Our target is a bacterial glycosyltransferase family 2 protein: MEKLLIFIPAYNCEKQVPRVLSQLLDPHVLPWVGECIVVNNRSTDGTEAAVQDWMARHPAAPVRLLRNDENYGLGGSHKVAFGYAAAHGYQHLVVLHGDDQGAVADLLPILNDGTYKNYDCCLGSRFMKGSRIKGYSALRVVGNYGFNALFSLVAGKRITDLGSGLNLYAVEPLKTEYYKKFNDTLYFNDCMILALCQLKQRVLFFPISWREEDQVSNNKLTSFGISLLKLCGRYLAGKQKFVTREWREKPIENYTSSVIASNL

Our starting binder is a nanobody, numbered sequentially along its chain: QWQLVESGGGLVQAGGSLRLSCTASGFDFGLYAMGWYRQTAGNEREWVAFILLGGTANYADSVKGRFTISRDNAKNTVYLQMNSLKPEDTAVYYCAAEGFVRGRKRLYWGQGTPVTVSS

Modelled complex:
């Protein structure tokens, strides 16, 4: 059985992150866990202390707590973890967001039957047959199907989710660092999906369970939609330059972190 | 049809400098990590330097501080600036392109350009 790296990006998720860590203790999940890294992206609440407390109460859990040297955003935390996975010889990395909206057990079907080995990336999808979404309005669901259809046409590949919080990546393709210049914010996952299509990587969408704790304002939904349309247009205008163009507002040379605590 | 063409090799005195170039055609250059290898007679090809898609450069210990790799994606060209050359740098230098496309590793090699460093 392969031992996976589990990456939990954590920012201001003090109440949620212990529940996410406890998902790893499921006896069907734990055998797959080689190591879990919680990457604290300079939280301003009690997130770091909550992780340390959970780790102290579970000393046998294979968890390591990293603190980013700066607030790199969600995208920057991914870049920290991608580099970590490559440096430590892992073959596959799982992204499991620290906000407890997704369930890592949703990966078990494709892990247990070996399907994941046939792909360069397995992306959790909120909007396909078998997916279970809680807390989304009908308008938000229809809107997401619309954007998924638009991006599918633009990329020339079937896309059913533009960025959920549960994904599995093969590490070998990440060693090229094709992601290095992508936006470090919430749009990082959208950049990743378009890059996977441009690089013609093998992508599987698999159904996940998802729940929303907070309502997203109409202003945020409109602004996010406009940003997605801009990304789509920029992709079409220069597909072959997409992965090499600078998308960051402030380029960062090295995404670095320190180990704060380790049960390994 | 893909092609990698090296140039800039030649004879140089110890302590001197050379700049190697490698121009690519027939594939999407910007999607590949680019590098330089070298080979002396009777030996295996040795890694020298590599520059990733994001611009991160890595060097073999024997050339750190003396060699600089760079790329110009607009010209489909990778460069190796070789300073403070030593006789042990004498080799045939090969350009290489490495990418991961359609789930498969792609590796292309140039024909090589000879470099001789005399004492």
């Amino acid at each position: 059985m392969e031992k996976l790296l589990i990456f939990i990006p954590a920012y201001n998720c003090e109440k949620q992150v212990p529940r996410v860590l406890s998902q790893l203790l499921d006896p069907h999940v734990l055998p797959w866990v080689g190591e879990c890294i919680v990457v604290n992206n300079r939280s301003t609440d009690g997130t770091e202390a909550a992780v340390q407390d959970w780790m102290a109460r579970h000393p046998a859990a294979p968890v390591r707590l990293l603190r980013n040297d700066e607030n790199y955003g969600l995208g920057g935390s991914h870049k920290v973890a991608f580099g970590y996975a490559a440096a430590h010889g892992y073959q596959h990395l799982v992204v499991l967001h620290g906000d407890d909206q997704g369930a890592v057990a949703d990966l078990l079907p494709i892990l247990n039957d070996g399907t994941y080995k046939n792909y360069d990336c397995c992306l959790g999808s909120r909007f396909m047959k078998g997916s279970r979404i809680k807390g989304y309005s009908a308008l938000r669901v229809v809107g997401n199907y619309g954007f998924n259809a638009l991006f599918s046409l633009v990329a020339g590949k079937r896309i059913t989710d533009l960025g959920s919080g549960l994904n599995l990546y093969a590490v070998e393709p990440l060693k090229t660092e094709y992601y290095k210049k992508f936006n470090d914010t919430l749009y990082f996952n959208d950049c990743m999906i378009l890059a996977l299509c441009q690089l013609k990587q093998r992508v599987l969408f698999f159904p996940i369970s998802w729940r929303e704790e907070d309502q997203v304002s109409n202003n945020k939904l409109t602004s996010f939609g406009i940003s997605l349309l801009k990304l789509c247009g920029r992709y079409l205008a220069g597909k072959q330059k997409f992965v090499t163009r600078e998308w960051r507002e402030k380029p960062i040379e090295n995404y670095t972190s320190s180990v704060i605590a380790s049960n390994l | 049809q893909w092609q990698l063409v090296e140039s800039g090799g030649g004879l140089v005195q110890a302590g001197g400098s050379l700049r190697l170039s490698c121009t690519a055609s027939g594939f999407d250059f910007g999607l590949y990590a680019m590098g330089w290898y070298r080979q002396t007679a009777g030996n295996e090809r040795e890694w020298v330097a590599f520059i990733l898609l994001g611009g991160t450069a890595n060097y073999a210990d024997s050339v750190k501080g003396r060699f600089t790799i760079s790329r110009d994606n607009a010209k489909n060209t990778v460069y190796l600036q070789m300073n403070s050359l030593k006789p042990e740098d004498t080799a045939v230098y090969y350009c290489a392109a490495e990418g991961f496309v359609r789930g498969r590793k792609r590796l292309y090699w140039g024909q090589g350009t000879p470099v001789t460093v005399s004492s």

Every complex here is a computed model, and every binding outcome is a prediction rather than a measurement.

## Round 1: All three loops

We begin with G30V+L53V+G103H, in the binder's CDR1, CDR2 and CDR3 loops respectively. The starting design, our first reference, cannot be placed reliably on the target, so we have no old contacts to examine. Carrying these changes, the binder is improved in predicted binding, and it becomes the reference.

Val30 rests against target Thr244, and His103 against Arg202. Val53 forms a backbone-to-backbone hydrogen bond with target Thr176 and nestles against Thr176, Tyr178 and Val243. Compact valines may suit these surfaces, but we cannot single out any one change.

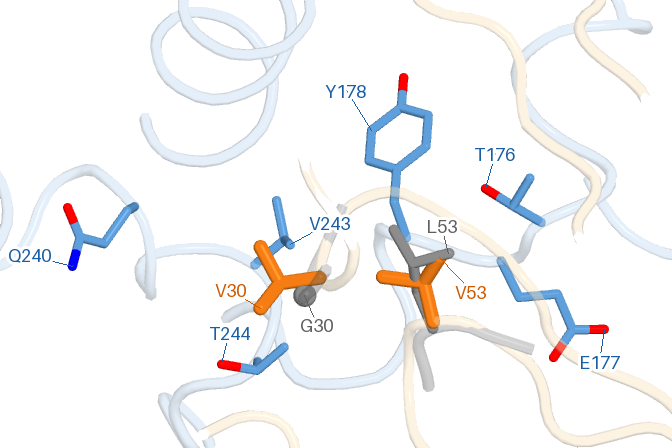
L53V and G30V, with old side chains gray, new ones orange, and target residues including Thr176, Tyr178, Val243 and Thr244 blue. In every panel, a dashed line is a polar contact in that particular model; the description keeps to bonds found in a majority of the models.

## Round 2: Within CDR3

Next comes F100Y+R102D+H103G. Binder Phe100 touches target Glu172, Pro173 and Gln201, with a backbone hydrogen bond to the last. Arg102 bonds backbone to backbone with target Leu199 and lies against Lys200, another positive residue, while His103 meets Arg202. This combination is expected to strengthen the complex greatly, so we carry it forward.

Tyr100 keeps the Glu172 and Pro173 contacts and now touches and hydrogen-bonds to target Asp120. Asp102 retains the backbone bond and the Lys200 contact, and Gly103 only grazes the target. The added hydroxyl and the relief of charge repulsion are both plausible contributors.

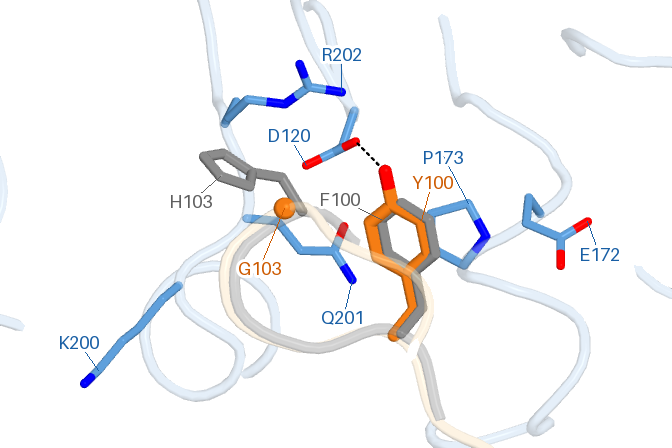
F100Y and H103G beside target Asp120, Glu172, Pro173, Lys200 and Arg202.

## Round 3: Positions 98, 100 and 102

Now consider E98S+Y100F+D102L. Binder Glu98 sits near the similarly negative target Glu172, Tyr100 bonds to Asp120, and Asp102 meets Leu199 and Lys200. For this variant, binding probably deteriorates sharply, and we keep the reference.

No dependable binding position emerges. Losing the hydroxyl and the negative charge beside Lys200 may outweigh any relief near Glu172.

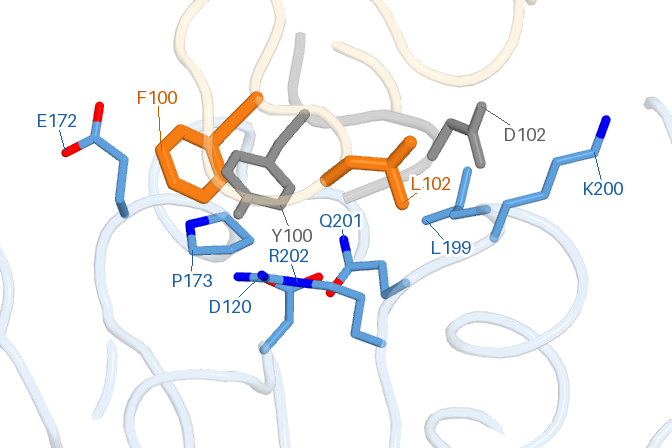
Y100F and D102L with target Asp120, Glu172, Pro173, Leu199 and Lys200.

## Round 4: Larger side chains

In T56Y+E98Y+G99L, every changed residue grows. Binder Thr56, in CDR2, hydrogen-bonds to target Lys180, Glu98 lies near Glu172, and Gly99 brushes Thr176. When we evaluate the combination, it hurts predicted binding badly, and the reference stands.

The model no longer settles on an arrangement. Crowding is one possible cause, and lost flexibility at glycine is another.

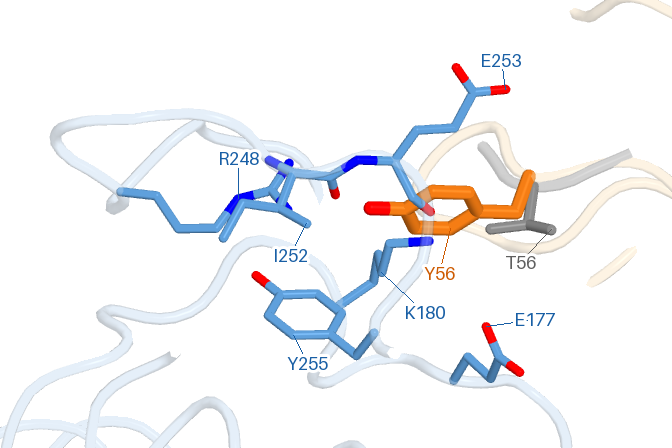
T56Y, overlaid on the earlier design's pose, near target Glu177 and Lys180.

## Round 5: One methyl group

T56S alone removes a methyl group from the binder residue that bonds to target Lys180. Of the two, the reference and this variant, the better predicted binder is the reference, which we retain.

Ser56 still makes that hydrogen bond, so the contacts do not explain the loss. Perhaps threonine's branch helps hold the hydroxyl in place.

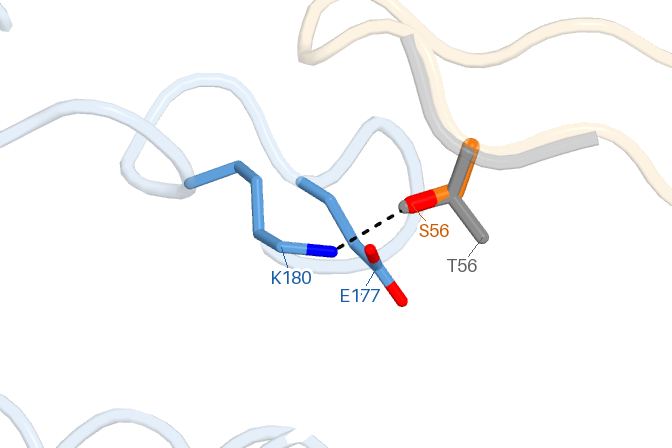
T56S beside target Glu177 and Lys180.

## Round 6: Positions 31, 54 and 102

We turn to L31H+G54K+D102I. Binder Leu31 leans on target Leu199 and Val243, Gly54 skims Thr176, Glu177, Lys180 and Lys181, and Asp102 meets Leu199 and Lys200. Applied together, these changes yield a far looser binder in the prediction, so we leave them behind.

With no reliable complex, we can only infer why. Histidine brings polarity to a hydrophobic patch, lysine adds positive charge near target lysines, and isoleucine removes the acid beside Lys200.

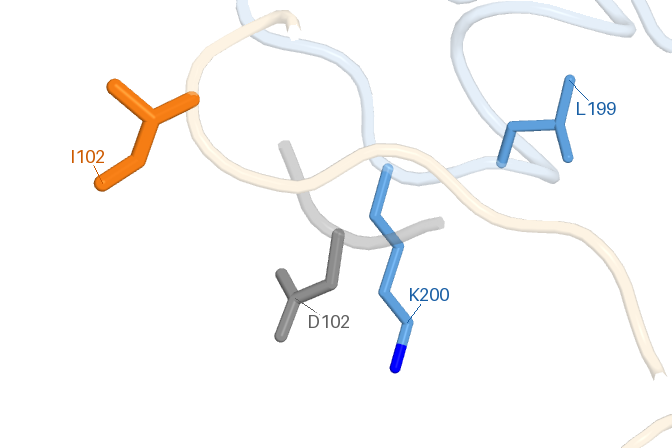
D102I, overlaid on the earlier design's pose, with target Leu199 and Lys200.

## Round 7: Positions 30, 56 and 103

Take V30I+T56N+G103L. Binder Val30 contacts target Thr244, Thr56 bonds to Lys180, and Gly103 lies just within reach of Asp120, Lys200 and Arg202. Carrying this set, the binder is severely impaired in predicted binding relative to the reference, which stays.

Its placement becomes uncertain. Each replacement is larger, so space may be limiting, though we cannot say where.

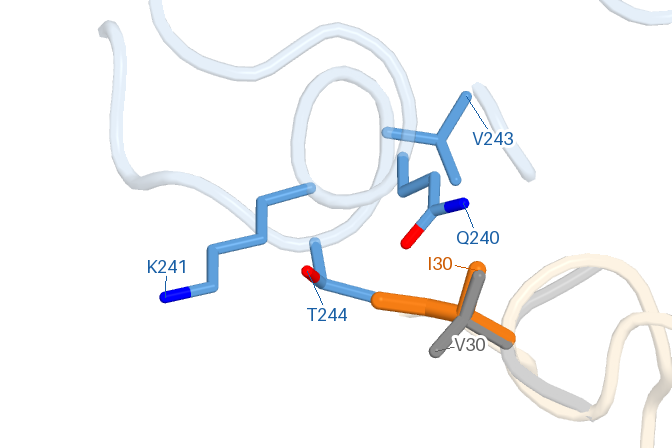
V30I, overlaid on the earlier design's pose, near target Gln240, Val243 and Thr244.

## Round 8: Proline in CDR3

D102P changes only the binder aspartate that lies against target Lys200 and pairs with the backbone of Leu199. Note that this change is expected to weaken the complex greatly, so Asp102 remains.

We get no trustworthy docked structure. Proline lacks a backbone amide hydrogen and restricts loop shape, either of which could disrupt the Leu199 pairing. It also removes the negative charge.

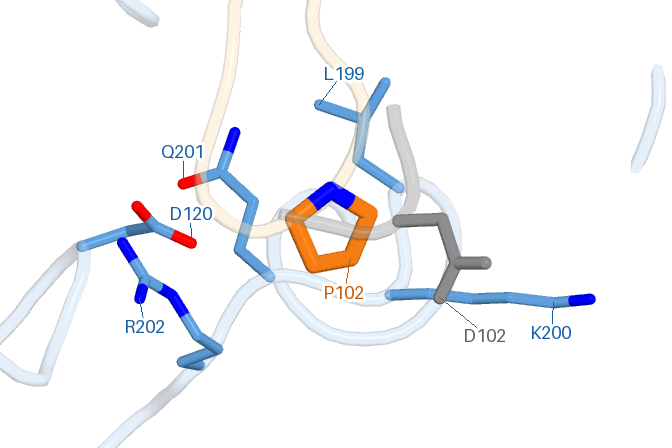
D102P, overlaid on the earlier design's pose, with target Leu199, Lys200, Gln201 and Arg202.

## Round 9: Positions 53, 100 and 102

Here we have V53L+Y100L+D102R. Binder Val53 sits against target Thr176, Tyr178 and Val243, Tyr100 against Asp120, Glu172 and Pro173, and Asp102 against Lys200. For this variant, binding probably falls off steeply, and the reference holds.

The binder finds no convincing position. Leu100 gives up both ring and hydroxyl, Arg102 restores positive charge beside Lys200, and Leu53 may fit less neatly. Arg102 allows a defined complex in round 1, so it is unlikely to be the whole explanation.

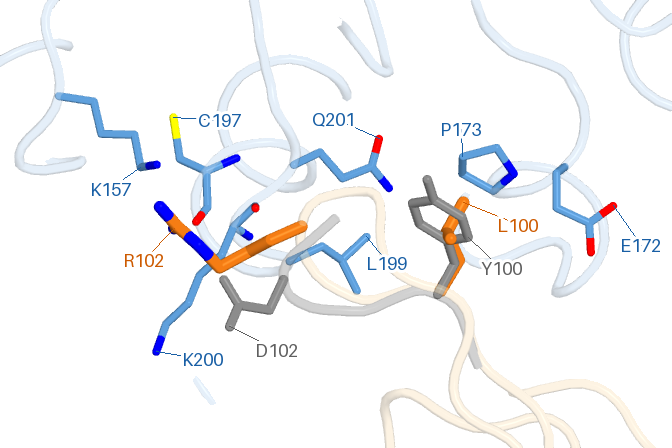
Y100L and D102R, overlaid on the earlier design's pose, with target Glu172, Pro173, Leu199 and Lys200.

## Round 10: A ring in CDR1

L31F replaces the binder leucine touching target Leu199 and Val243. On evaluation, this change helps predicted binding, and the variant becomes our reference.

Phe31 keeps both contacts and also reaches target Gln198. The broader ring probably covers this largely hydrophobic patch more fully.

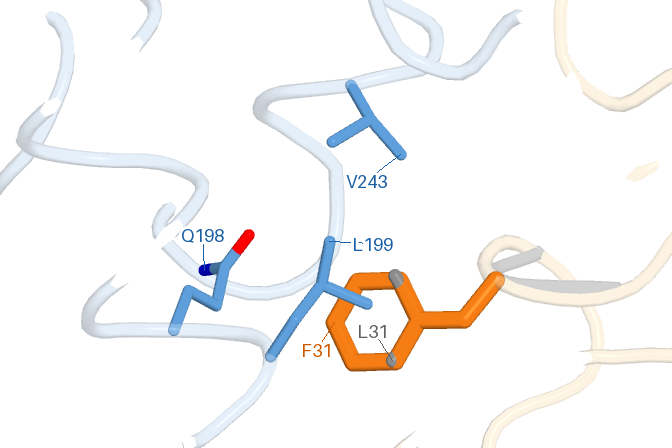
L31F against target Gln198, Leu199 and Val243.

## Round 11: Alanine in CDR3

Y100A trims the binder tyrosine that, in the current reference, hydrogen-bonds to target Asp120 and Arg202 and lies against Asp120, Glu172 and Pro173. Between variant and reference, the better predicted binder is the reference by a wide margin, so tyrosine stays.

The variant has no well-defined place on the target. A methyl group supplies neither the ring's surface nor the hydroxyl's bonds, which suggests that Tyr100 is an anchor.

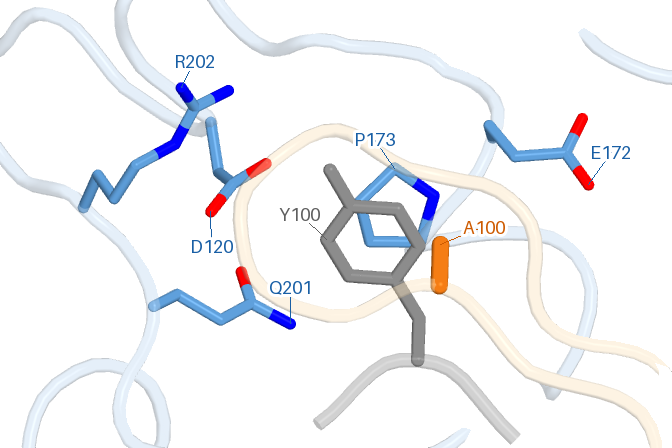
Y100A with target Asp120, Glu172, Pro173 and Arg202.

## Round 12: Methionine in CDR1

F31M puts a flexible chain in place of the binder ring contacting target Gln198, Leu199 and Val243. Applied to this binder, it yields much looser predicted binding, and we keep Phe31.

Met31 touches the same residues, so the contacts alone do not account for the drop. Since phenylalanine also beats leucine, a flat, rigid surface may matter beyond hydrophobicity.

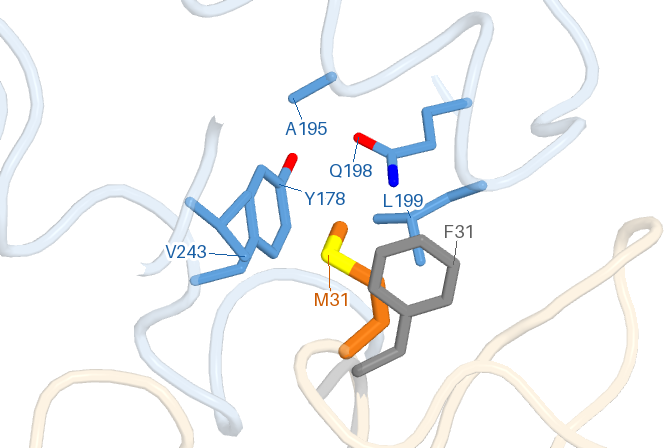
F31M among target Tyr178, Gln198, Leu199 and Val243.

## Round 13: Leucine in CDR2

A57L enlarges a binder residue that has no persistent contact with the target. Carrying it, the binder is improved in predicted binding over the reference, and we adopt the change.

Leu57 makes no lasting contact either, but its neighbour Thr56 gains a hydrogen bond to target Glu177. The benefit may be indirect, through a shift in how the loop sits.

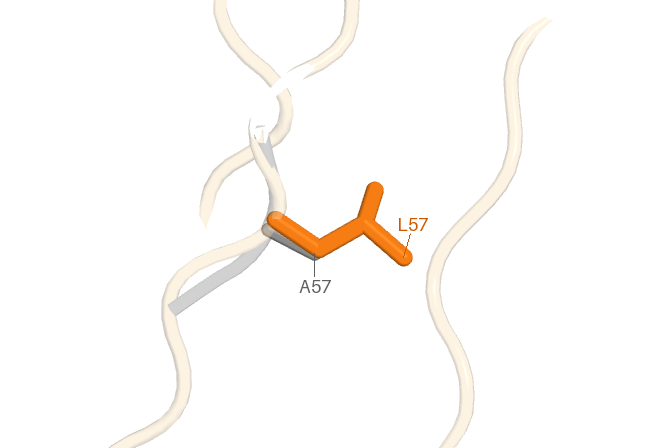
A57L, with no target residue close enough to be drawn.

## Round 14: Aspartate in CDR1

V30D introduces a charge where binder Val30 rests on target Thr244. This change is expected to weaken the complex greatly, and the reference is retained.

The modelled binder loses its defined position. A likely reason is that aspartate pays a heavy price for shedding water at a contact that suits nonpolar valine.

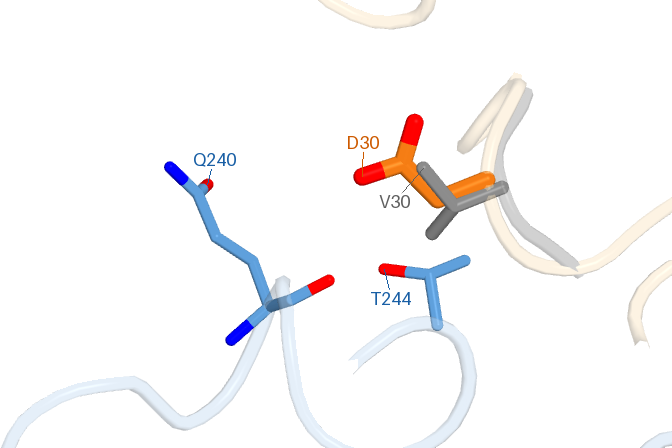
V30D, overlaid on the earlier design's pose, near target Gln240 and Thr244.

## What this target wants

The best design is the round 13 variant, which carries G30V+L31F+L53V+A57L+F100Y+R102D: QWQLVESGGGLVQAGGSLRLSCTASGFDFVFYAMGWYRQTAGNEREWVAFILVGGTLNYADSVKGRFTISRDNAKNTVYLQMNSLKPEDTAVYYCAAEGYVDGRKRLYWGQGTPVTVSS

It is predicted to bind far better than the start, with a confidently modelled interface.

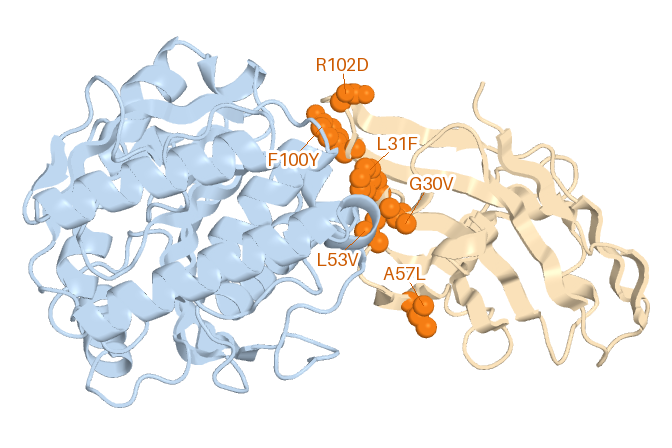
The whole final complex, with the target pale blue, the binder pale orange, and side chains that differ from the start as orange spheres.

So what do the predictions favor? In CDR1, they favor a compact nonpolar Val30 on target Thr244 and an aromatic Phe31 across Gln198, Leu199 and Val243. In CDR2, they favor Val53 paired with the backbone of target Thr176, and Thr56 bonding to Glu177 and Lys180, with leucine beside it at binder position 57. In CDR3, they favor Tyr100, offering a ring to target Glu172 and Pro173 and hydrogen bonds to Asp120 and Arg202, and Asp102, lying beside Lys200 and paired with the Leu199 backbone.

The support for Val53, and for an acid at 102, comes mainly from combined changes. Binder Leu52 also touches target Thr176 and Glu177, and binder Lys105 forms a salt bridge with Glu172, though neither is varied here.

The predictions argue against aspartate at binder position 30, methionine at 31, serine at 56, alanine at 100 and proline at 102. Less directly, they caution against adding bulk at several interface positions at once.